Designing a Minibinder for Calmodulin

The target is calmodulin from Euplotes crassus.

Target sequence: MEDNQVEGEGDDKPKYKFLTEELEDQVKKWFDSFDKDRDGQIQTSEIGTILRIMNLNPTERELQKMTEKHDSGRTGLVNEEAVKLMVDEKLHDTDTIEEMVEALKCFDNDKDGKVQICDLRWAMTQLGEKMDDAMCDDIINEADPSKQGYFDIMDFAKALKGIK

Starting binder sequence: PSSKEIMLKMKMMMVKLFSAVLEEYKQQGDKDEEVRRMIMILERVIRLLEGRMEELRKEIEEEQ

This is the structural model for those sequences.
């Protein structure tokens, strides 16, 4: 059962945005090791293991969403192509850390890779819709739990991009 | 509030901040390559955050 999904970009878009030939071979290797019946399918419960072996570390909710997308018939089985698409989708998420860092640099006034909490608080209360002080406090406590007065841009980018 | 709820609010706040910055860049027009680059980056980052917010909202609802 093939589910070939295109993101809706231009007509010359490749089948995979980030999946290289080397990574395709890795997917095939692990897929084949789980395909004990040699029928070209593996159980959806095994997808998370394959992704974790490849250091992609999806959450359970991400796995559930990807599984529902690629096994919409709820057969409990997926083919190798579906697994390749899932790996490509997860690789896309990894590449966006650098873009998040670039966006956060808009708030790095000292150009030292850190955003000062006072600058963040000012932005939260003055730009766009104003937030109340209690909401700002909750966010700042999560972003800077040790009260050092700043957050590291790379650490914050990872927190913003990740599920947790 | 739970840690997931705080993370959702943080992402919501960052979308608002990045959207405000994006609108400032758009008002400058697309005459400068750095401005066009920042517009593209900000639009992508906002879409990513909005997608993550939707996933997180569903996780919070399922935990309740």
């Amino acid at each position: 059962m093939e589910d070939n999904q295109v993101e809706g970009e231009g007509d010359d878009k490749p089948k995979y945005k980030f999946l290289t030939e080397e990574l395709e071979d890795q997917v095939k290797k692990w897929f084949d090791s789980f395909d004990k019946d040699r029928d070209g399918q593996i159980q959806t419960s095994e997808i998370g293991t394959i992704l974790r072996i490849m250091n992609l570390n999806p959450t359970e909710r991400e796995l559930q969403k990807m599984t529902e997308k690629h096994d919409s018939g709820r057969t409990g089985l997926v083919n190798e192509e579906a697994v390749k698409l899932m790996v490509d989708e997860k690789l896309h998420d990894t590449d966006t850390i650098e873009e998040m860092v670039e966006a956060l640099k808009c708030f790095d006034n000292d150009k030292d890779g850190k955003v000062q909490i006072c600058d963040l608080r000012w932005a939260m209360t003055q730009l766009g819709e104003k937030m109340d002080d209690a909401m700002c406090d909750d966010i700042i406590n999560e972003a800077d739990p040790s009260k050092q007065g700043y957050f590291d841009i790379m650490d914050f980018a990872k927190a913003l991009k990740g599920i947790k | 509030p739970s840690s997931k709820e705080i993370m959702l609010k943080m992402k919501m706040m960052m979308v608002k901040l990045f959207s405000a910055v994006l609108e400032e860049y758009k008002q400058q027009g697309d005459k400068d390559e750095e401005v066009r680059r920042m517009i593209m980056i900000l639009e992508r980052v906002i879409r990513l955050l909005e997608g993550r917010m939707e996933e997180l909202r569903k996780e919070i609802e399922e935990e309740q």

Every structure and outcome here is a computed prediction, and none comes from an experiment.

What does Y25F+E62L do to the starting binder, our reference?

Prediction: The complex is about as stable as before. Without its hydroxyl, the ring at binder position 25 goes from grazing target C106 to packing against it. Position 62 has no lasting target contact with either side chain. The reference stays.

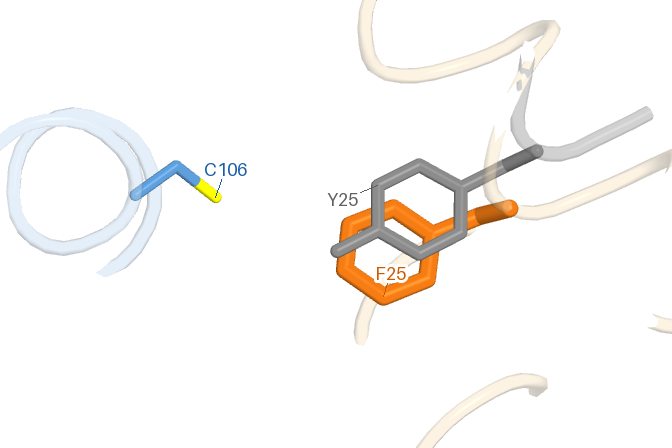
Y25F beside target C106, with the old side chain gray, the new one orange and target residues blue. These views use one predicted model apiece and draw its polar contacts as dashes; a bond that most other predictions lack is treated as absent in the text.

What if Y25F comes with a second-helix substitution, as Y25F+I41T?

Prediction: This design is predicted to destabilize the complex. T41 still meets target E99 and E102, but binder L49 and R52 lose contacts with target L160 and K161. Since Y25F was tolerated before, the smaller threonine is the likelier cause.

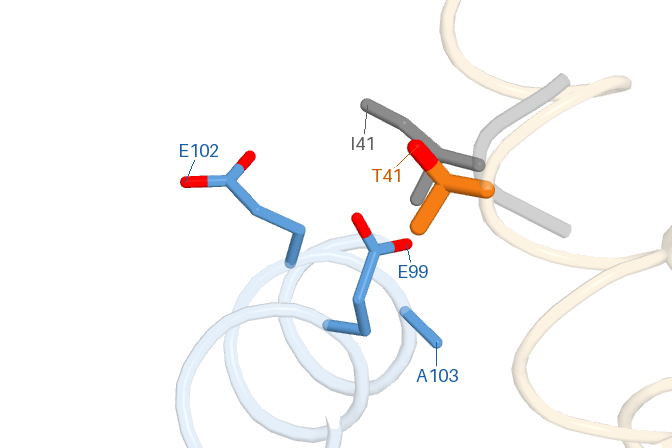
I41T with target E99, E102 and A103.

How does P1Y+M13W+E62Q fare?

Prediction: It is expected to destabilize the complex, and no reliable pose emerges. Binder positions 1 and 62 had little or no contact, whereas M13 lay against target M124, M131 and I139. A rigid tryptophan may fit poorly where flexible methionine sat.

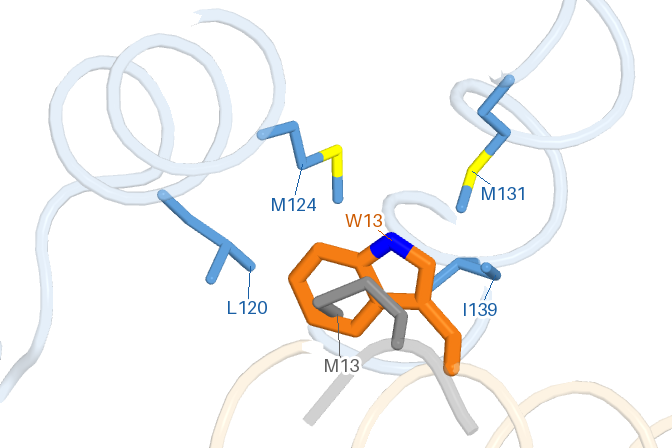
M13W with target L120, M124, M131 and I139.

What about M14W+A20V, both on the first helix?

Prediction: The modelled complex is destabilized. W14 keeps methionine's contacts with target F156 and L160, adds L104, L120 and I139, and hydrogen-bonds to E142. V20 packs on target L127. However, the binder shifts, and its I6, M7 and M10 each lose a contact, so local gains may be paid for elsewhere.

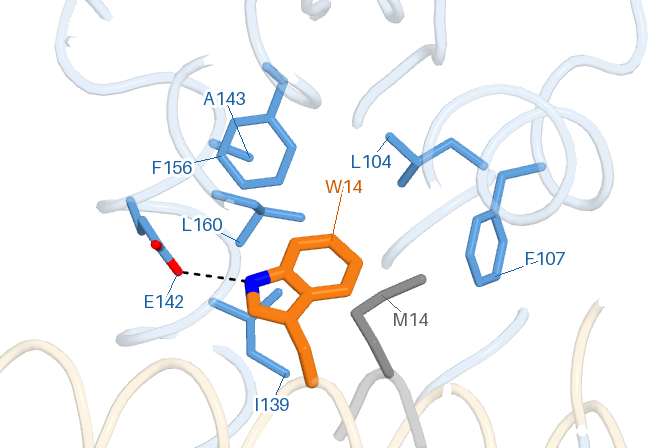
M14W with target residues including L104, E142, F156 and L160.

Suppose two neighbors turn aromatic, in M13W+M14F?

Prediction: The pair is predicted to destabilize the complex greatly, leaving no dependable pose. Both methionines faced hydrophobic target residues, so the rings plausibly have suitable chemistry but unsuitable shapes.

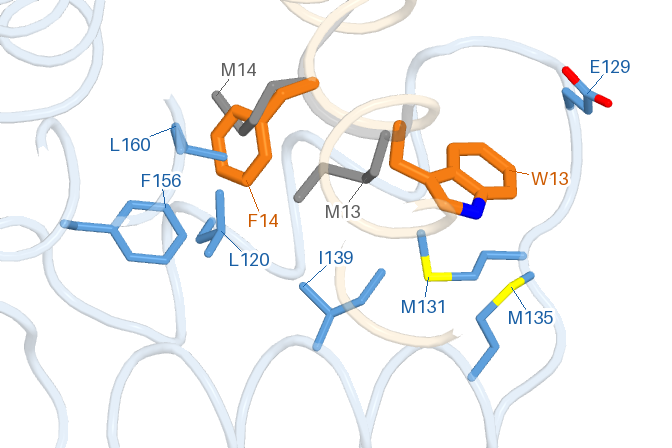
M13W+M14F with target residues including M131, I139, F156 and L160.

Where does M14L+R44Q+E59K lead?

Prediction: It leads to a less stable computed complex. L14 retains the packing on target F156 and L160, and position 59 stays clear of the target. Neutral Q44 gives up arginine's salt bridge to target E99, and binder K16 loses its bridge to E129. These losses may matter, though no substitution is tested alone.

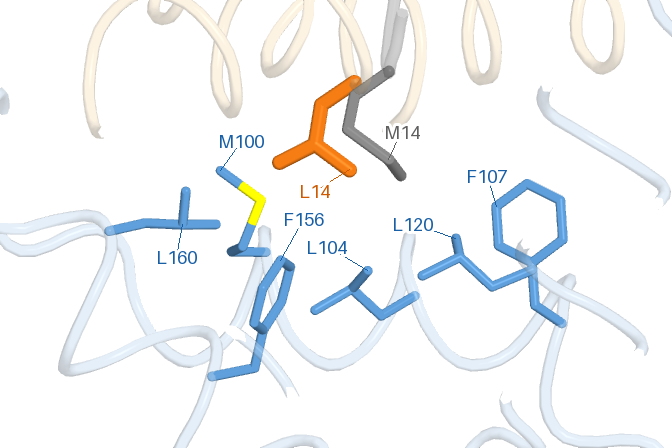
M14L with target residues including F107, F156 and L160.

What happens with V21I+M38P?

Prediction: Strong destabilization is predicted, with no trustworthy pose. Binder V21 rested on target C106 and F107, while M38 only brushed E102 and C106. Isoleucine adds little bulk, but proline disrupts helical hydrogen bonding, making it the main suspect.

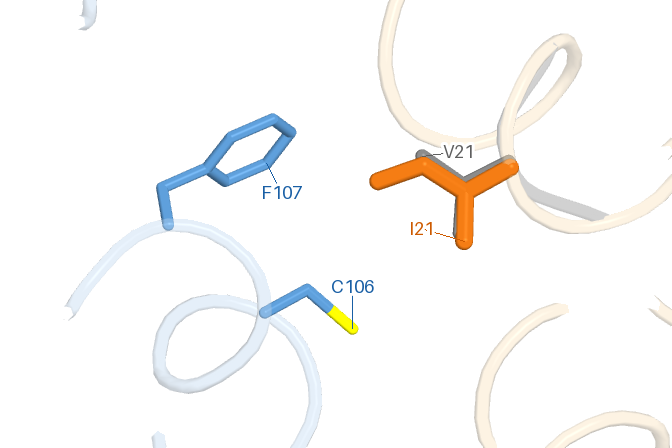
V21I, laid onto the earlier design's pose, with target C106 and F107.

What should we expect of M13L+E54D+E55A?

Prediction: These substitutions destabilize the modelled complex. The pose shifts, and L13 keeps target M131 and I139 while trading M124 for M135. Binder positions 54 and 55 had little or no contact. Branched leucine may fit less well than methionine, though aspartate could also weaken the second helix.

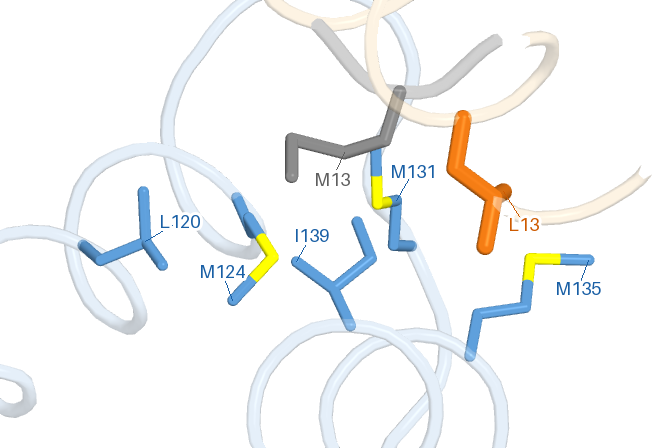
M13L with target M124, M131, M135 and I139.

How does the complex respond to I41Y+L42Y?

Prediction: It is expected to be far less stable, and the binder cannot be placed reliably. Binder I41 lay against target E99 and E102, and L42 just reached A103. Two tyrosines may crowd this target helix.

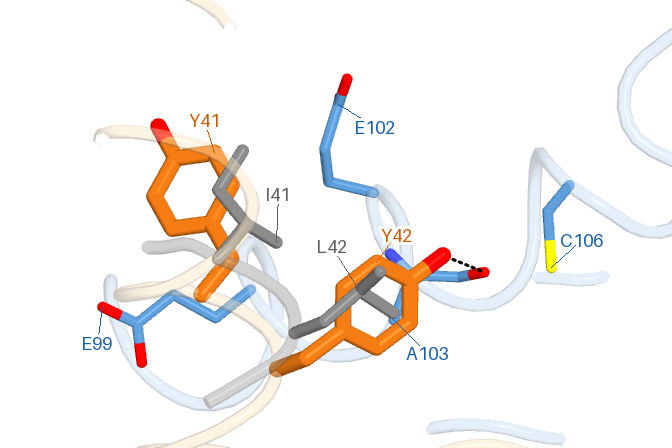
I41Y+L42Y with target E99, E102, A103 and C106.

What comes of M7Q+I41H?

Prediction: The pair is predicted to stabilize the complex. H41 keeps isoleucine's contact with target E102 and hydrogen-bonds to E99, while Q7 leaves target A159 and skims G162. In the shifted pose, binder K9 forms a salt bridge with target D138, although I6 and M10 lose some packing. Histidine may suit its acidic neighbors, but either substitution could be responsible. This design becomes the reference.

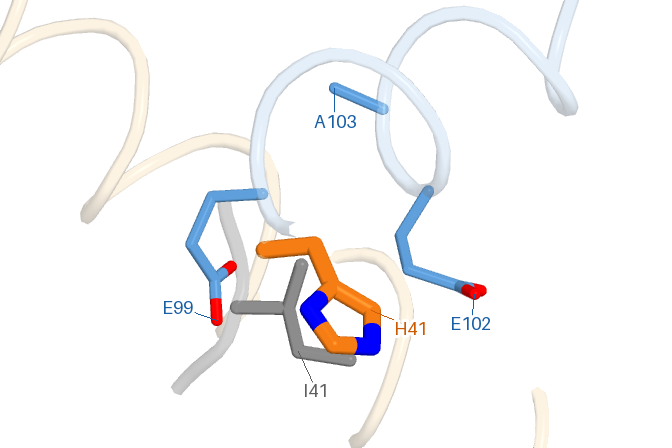
I41H with target E99, E102 and A103.

On this reference, what does F18V+R44H do?

Prediction: It sharply destabilizes the computed complex, and no pose is reliable. Binder F18 covered target A103, L104 and F107, and R44 paired with E99. Valine probably underfills the hydrophobic site, while histidine is shorter than arginine and mostly uncharged.

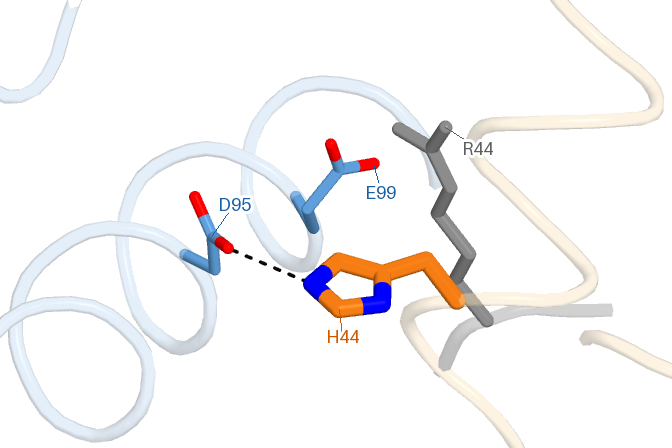
R44H with target D95 and E99.

And L17E+Y25V+R44H?

Prediction: A large loss of stability is predicted, without a credible pose. Binder L17 sat among target F107, A123 and M124, where burying glutamate's charge should be costly. The design also removes the ring against target C106 and the arginine facing E99, so the cause is uncertain.

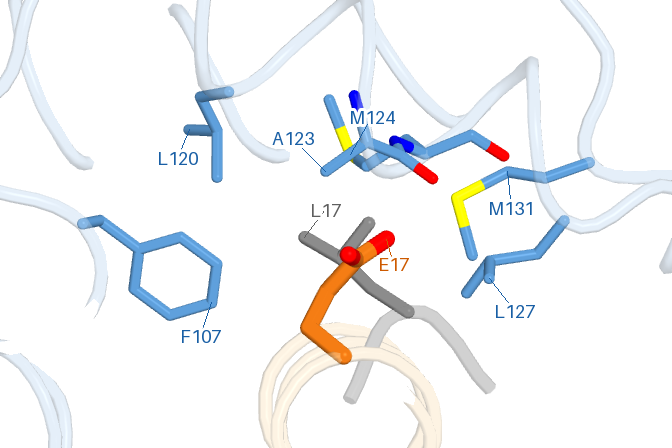
L17E with target residues including F107, A123 and M124.

What is the effect of R44E+L48V?

Prediction: The design is expected to destabilize the complex severely. E44 still touches target E99, but like charges replace the salt bridge and probably repel. The smaller V48 exchanges leucine's contacts with target H92 and E99 for T96.

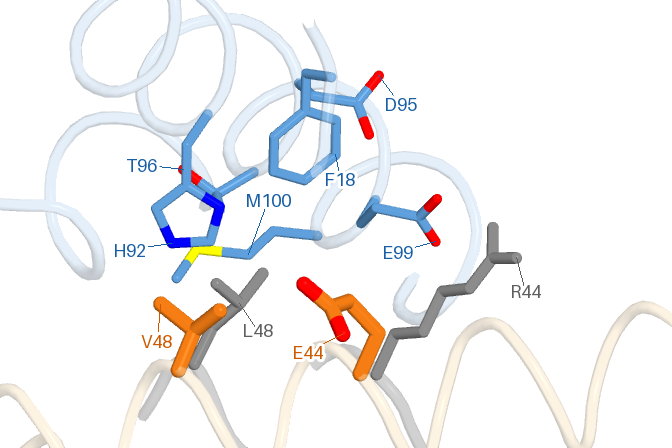
R44E+L48V with target residues including H92, T96 and E99.

How about Q7F+F18Y+A20V?

Prediction: The modelled complex is much less stable, and its pose is unresolved. Binder Q7 hardly reached target G162, and A20 lay on L127. Y18 would bring a hydroxyl toward hydrophobic target A103, L104 and F107, a plausible penalty, though the other substitutions may contribute.

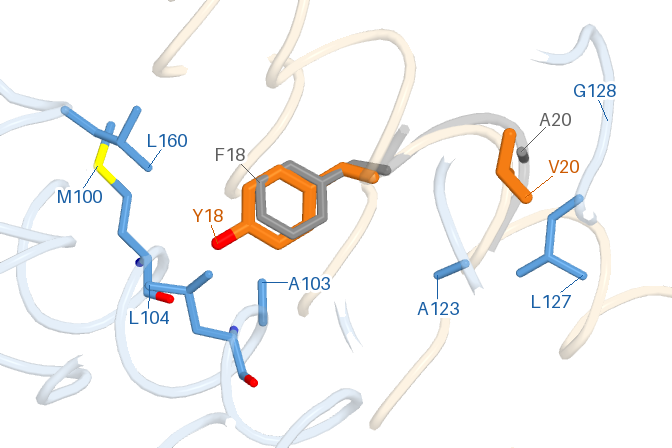
F18Y+A20V, laid onto the earlier design's pose, with target residues including A103, L104 and L127.

What follows from a phenylalanine on each helix, A20F+L48F?

Prediction: Together they are predicted to destabilize the complex. F20 meets target L127 as alanine did, while F48 moves from target H92 and E99 to T96, M100 and K161. The binder shifts and its K9 loses the bridge to target D138. Other packing is gained as well as lost, so the contacts give no clear explanation.

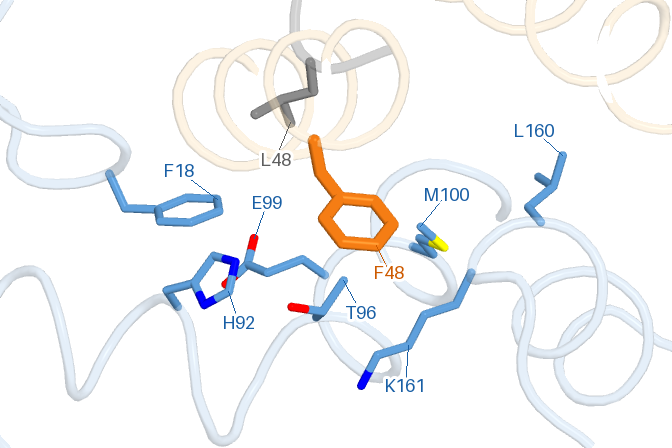
L48F with target residues including T96, M100 and K161.

What do we get from K9N+K11Q+R52W?

Prediction: These substitutions stabilize the computed complex. R52 only grazed the like-charged target K161, whereas W52 packs on M100, L160 and K161. N9 gives up the bridge to target D138, Q11 preserves the hydrogen bond to L160's backbone, and binder Q7 now bonds to the backbone of L160 and K161. Tryptophan's broad nonpolar face is a likely contributor, though it is not isolated. All three are carried into the new reference.

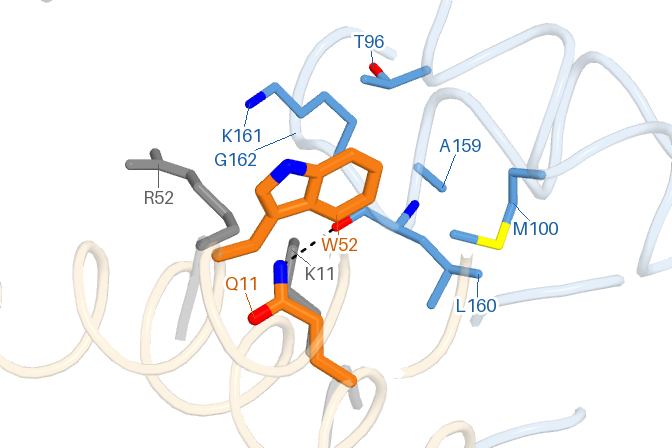
R52W+K11Q with target residues including M100, L160 and K161.

What does M14N+F18K bring?

Prediction: It is predicted to destabilize the complex heavily, and the binder adopts a different pose. K18 abandons phenylalanine's site on target M100, A103, L104 and F107 for a salt bridge with D95. N14 loses target F156 and also bonds to D95. These polar contacts apparently cannot replace the hydrophobic packing.

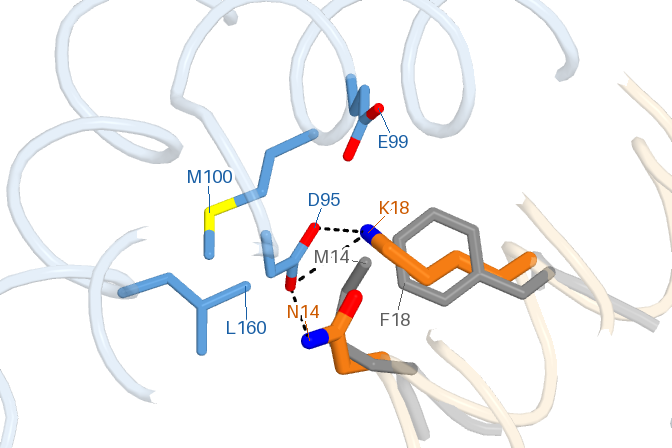
M14N+F18K with target D95, E99, M100 and L160, the old binder laid onto the new pose.

How does V21I+H41I turn out?

Prediction: The complex is expected to be more stable. I21 adds target C106 to valine's contact with F107. I41 loses histidine's hydrogen bond to target E99 but still packs on E102 and A103. Fuller nonpolar packing may explain the gain, though the two effects cannot be separated. The result also supports proline as the problem in V21I+M38P. This design becomes the reference.

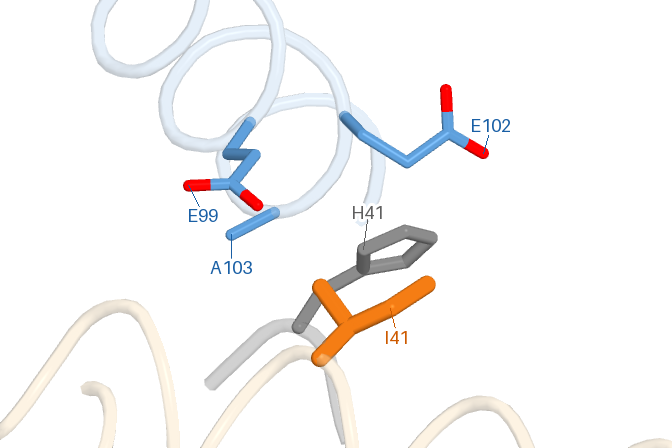
H41I with target E99, E102 and A103.

That design is the best overall, predicted to form a far more stable complex than the starting binder, with a confidently modelled interface. It carries M7Q+K9N+K11Q+V21I+R52W, and position 41 is back to isoleucine.

Final binder sequence: PSSKEIQLNMQMMMVKLFSAILEEYKQQGDKDEEVRRMIMILERVIRLLEGWMEELRKEIEEEQ

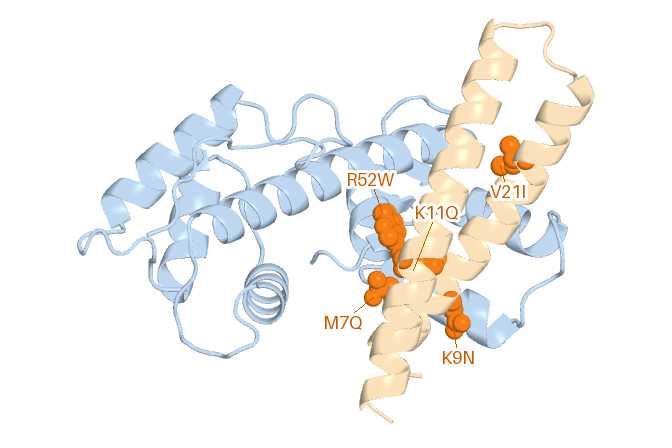
The final complex, with the target pale blue, the binder pale orange and side chains that differ from the start as orange spheres.

So what does this calmodulin want from a binder? The predictions favor a hydrophobic first-helix face of M10, M13, M14, L17, F18 and I21, covering target residues such as F107, M124, I139, F156 and L160. Flexible methionine is preferred at 13 and 14, phenylalanine at 18 and small alanine at 20. Glutamines at 7 and 11 supply hydrogen bonds to the target's backbone at L160 and K161.

On the second helix, they favor R37 and R44 opposite target E102 and E99, aliphatic side chains at 41, 45, 48 and 49, and tryptophan at 52 against target M100, L160 and K161. Histidine is also accommodated at 41.

The predictions argue against polar or charged groups at binder positions 14, 17 and 18, loss of the positive charge at 44, proline within a helix, and aromatic bulk at 13 and 14 or at 41 and 42 together. Because substitutions were always combined, these preferences for single positions remain inferences.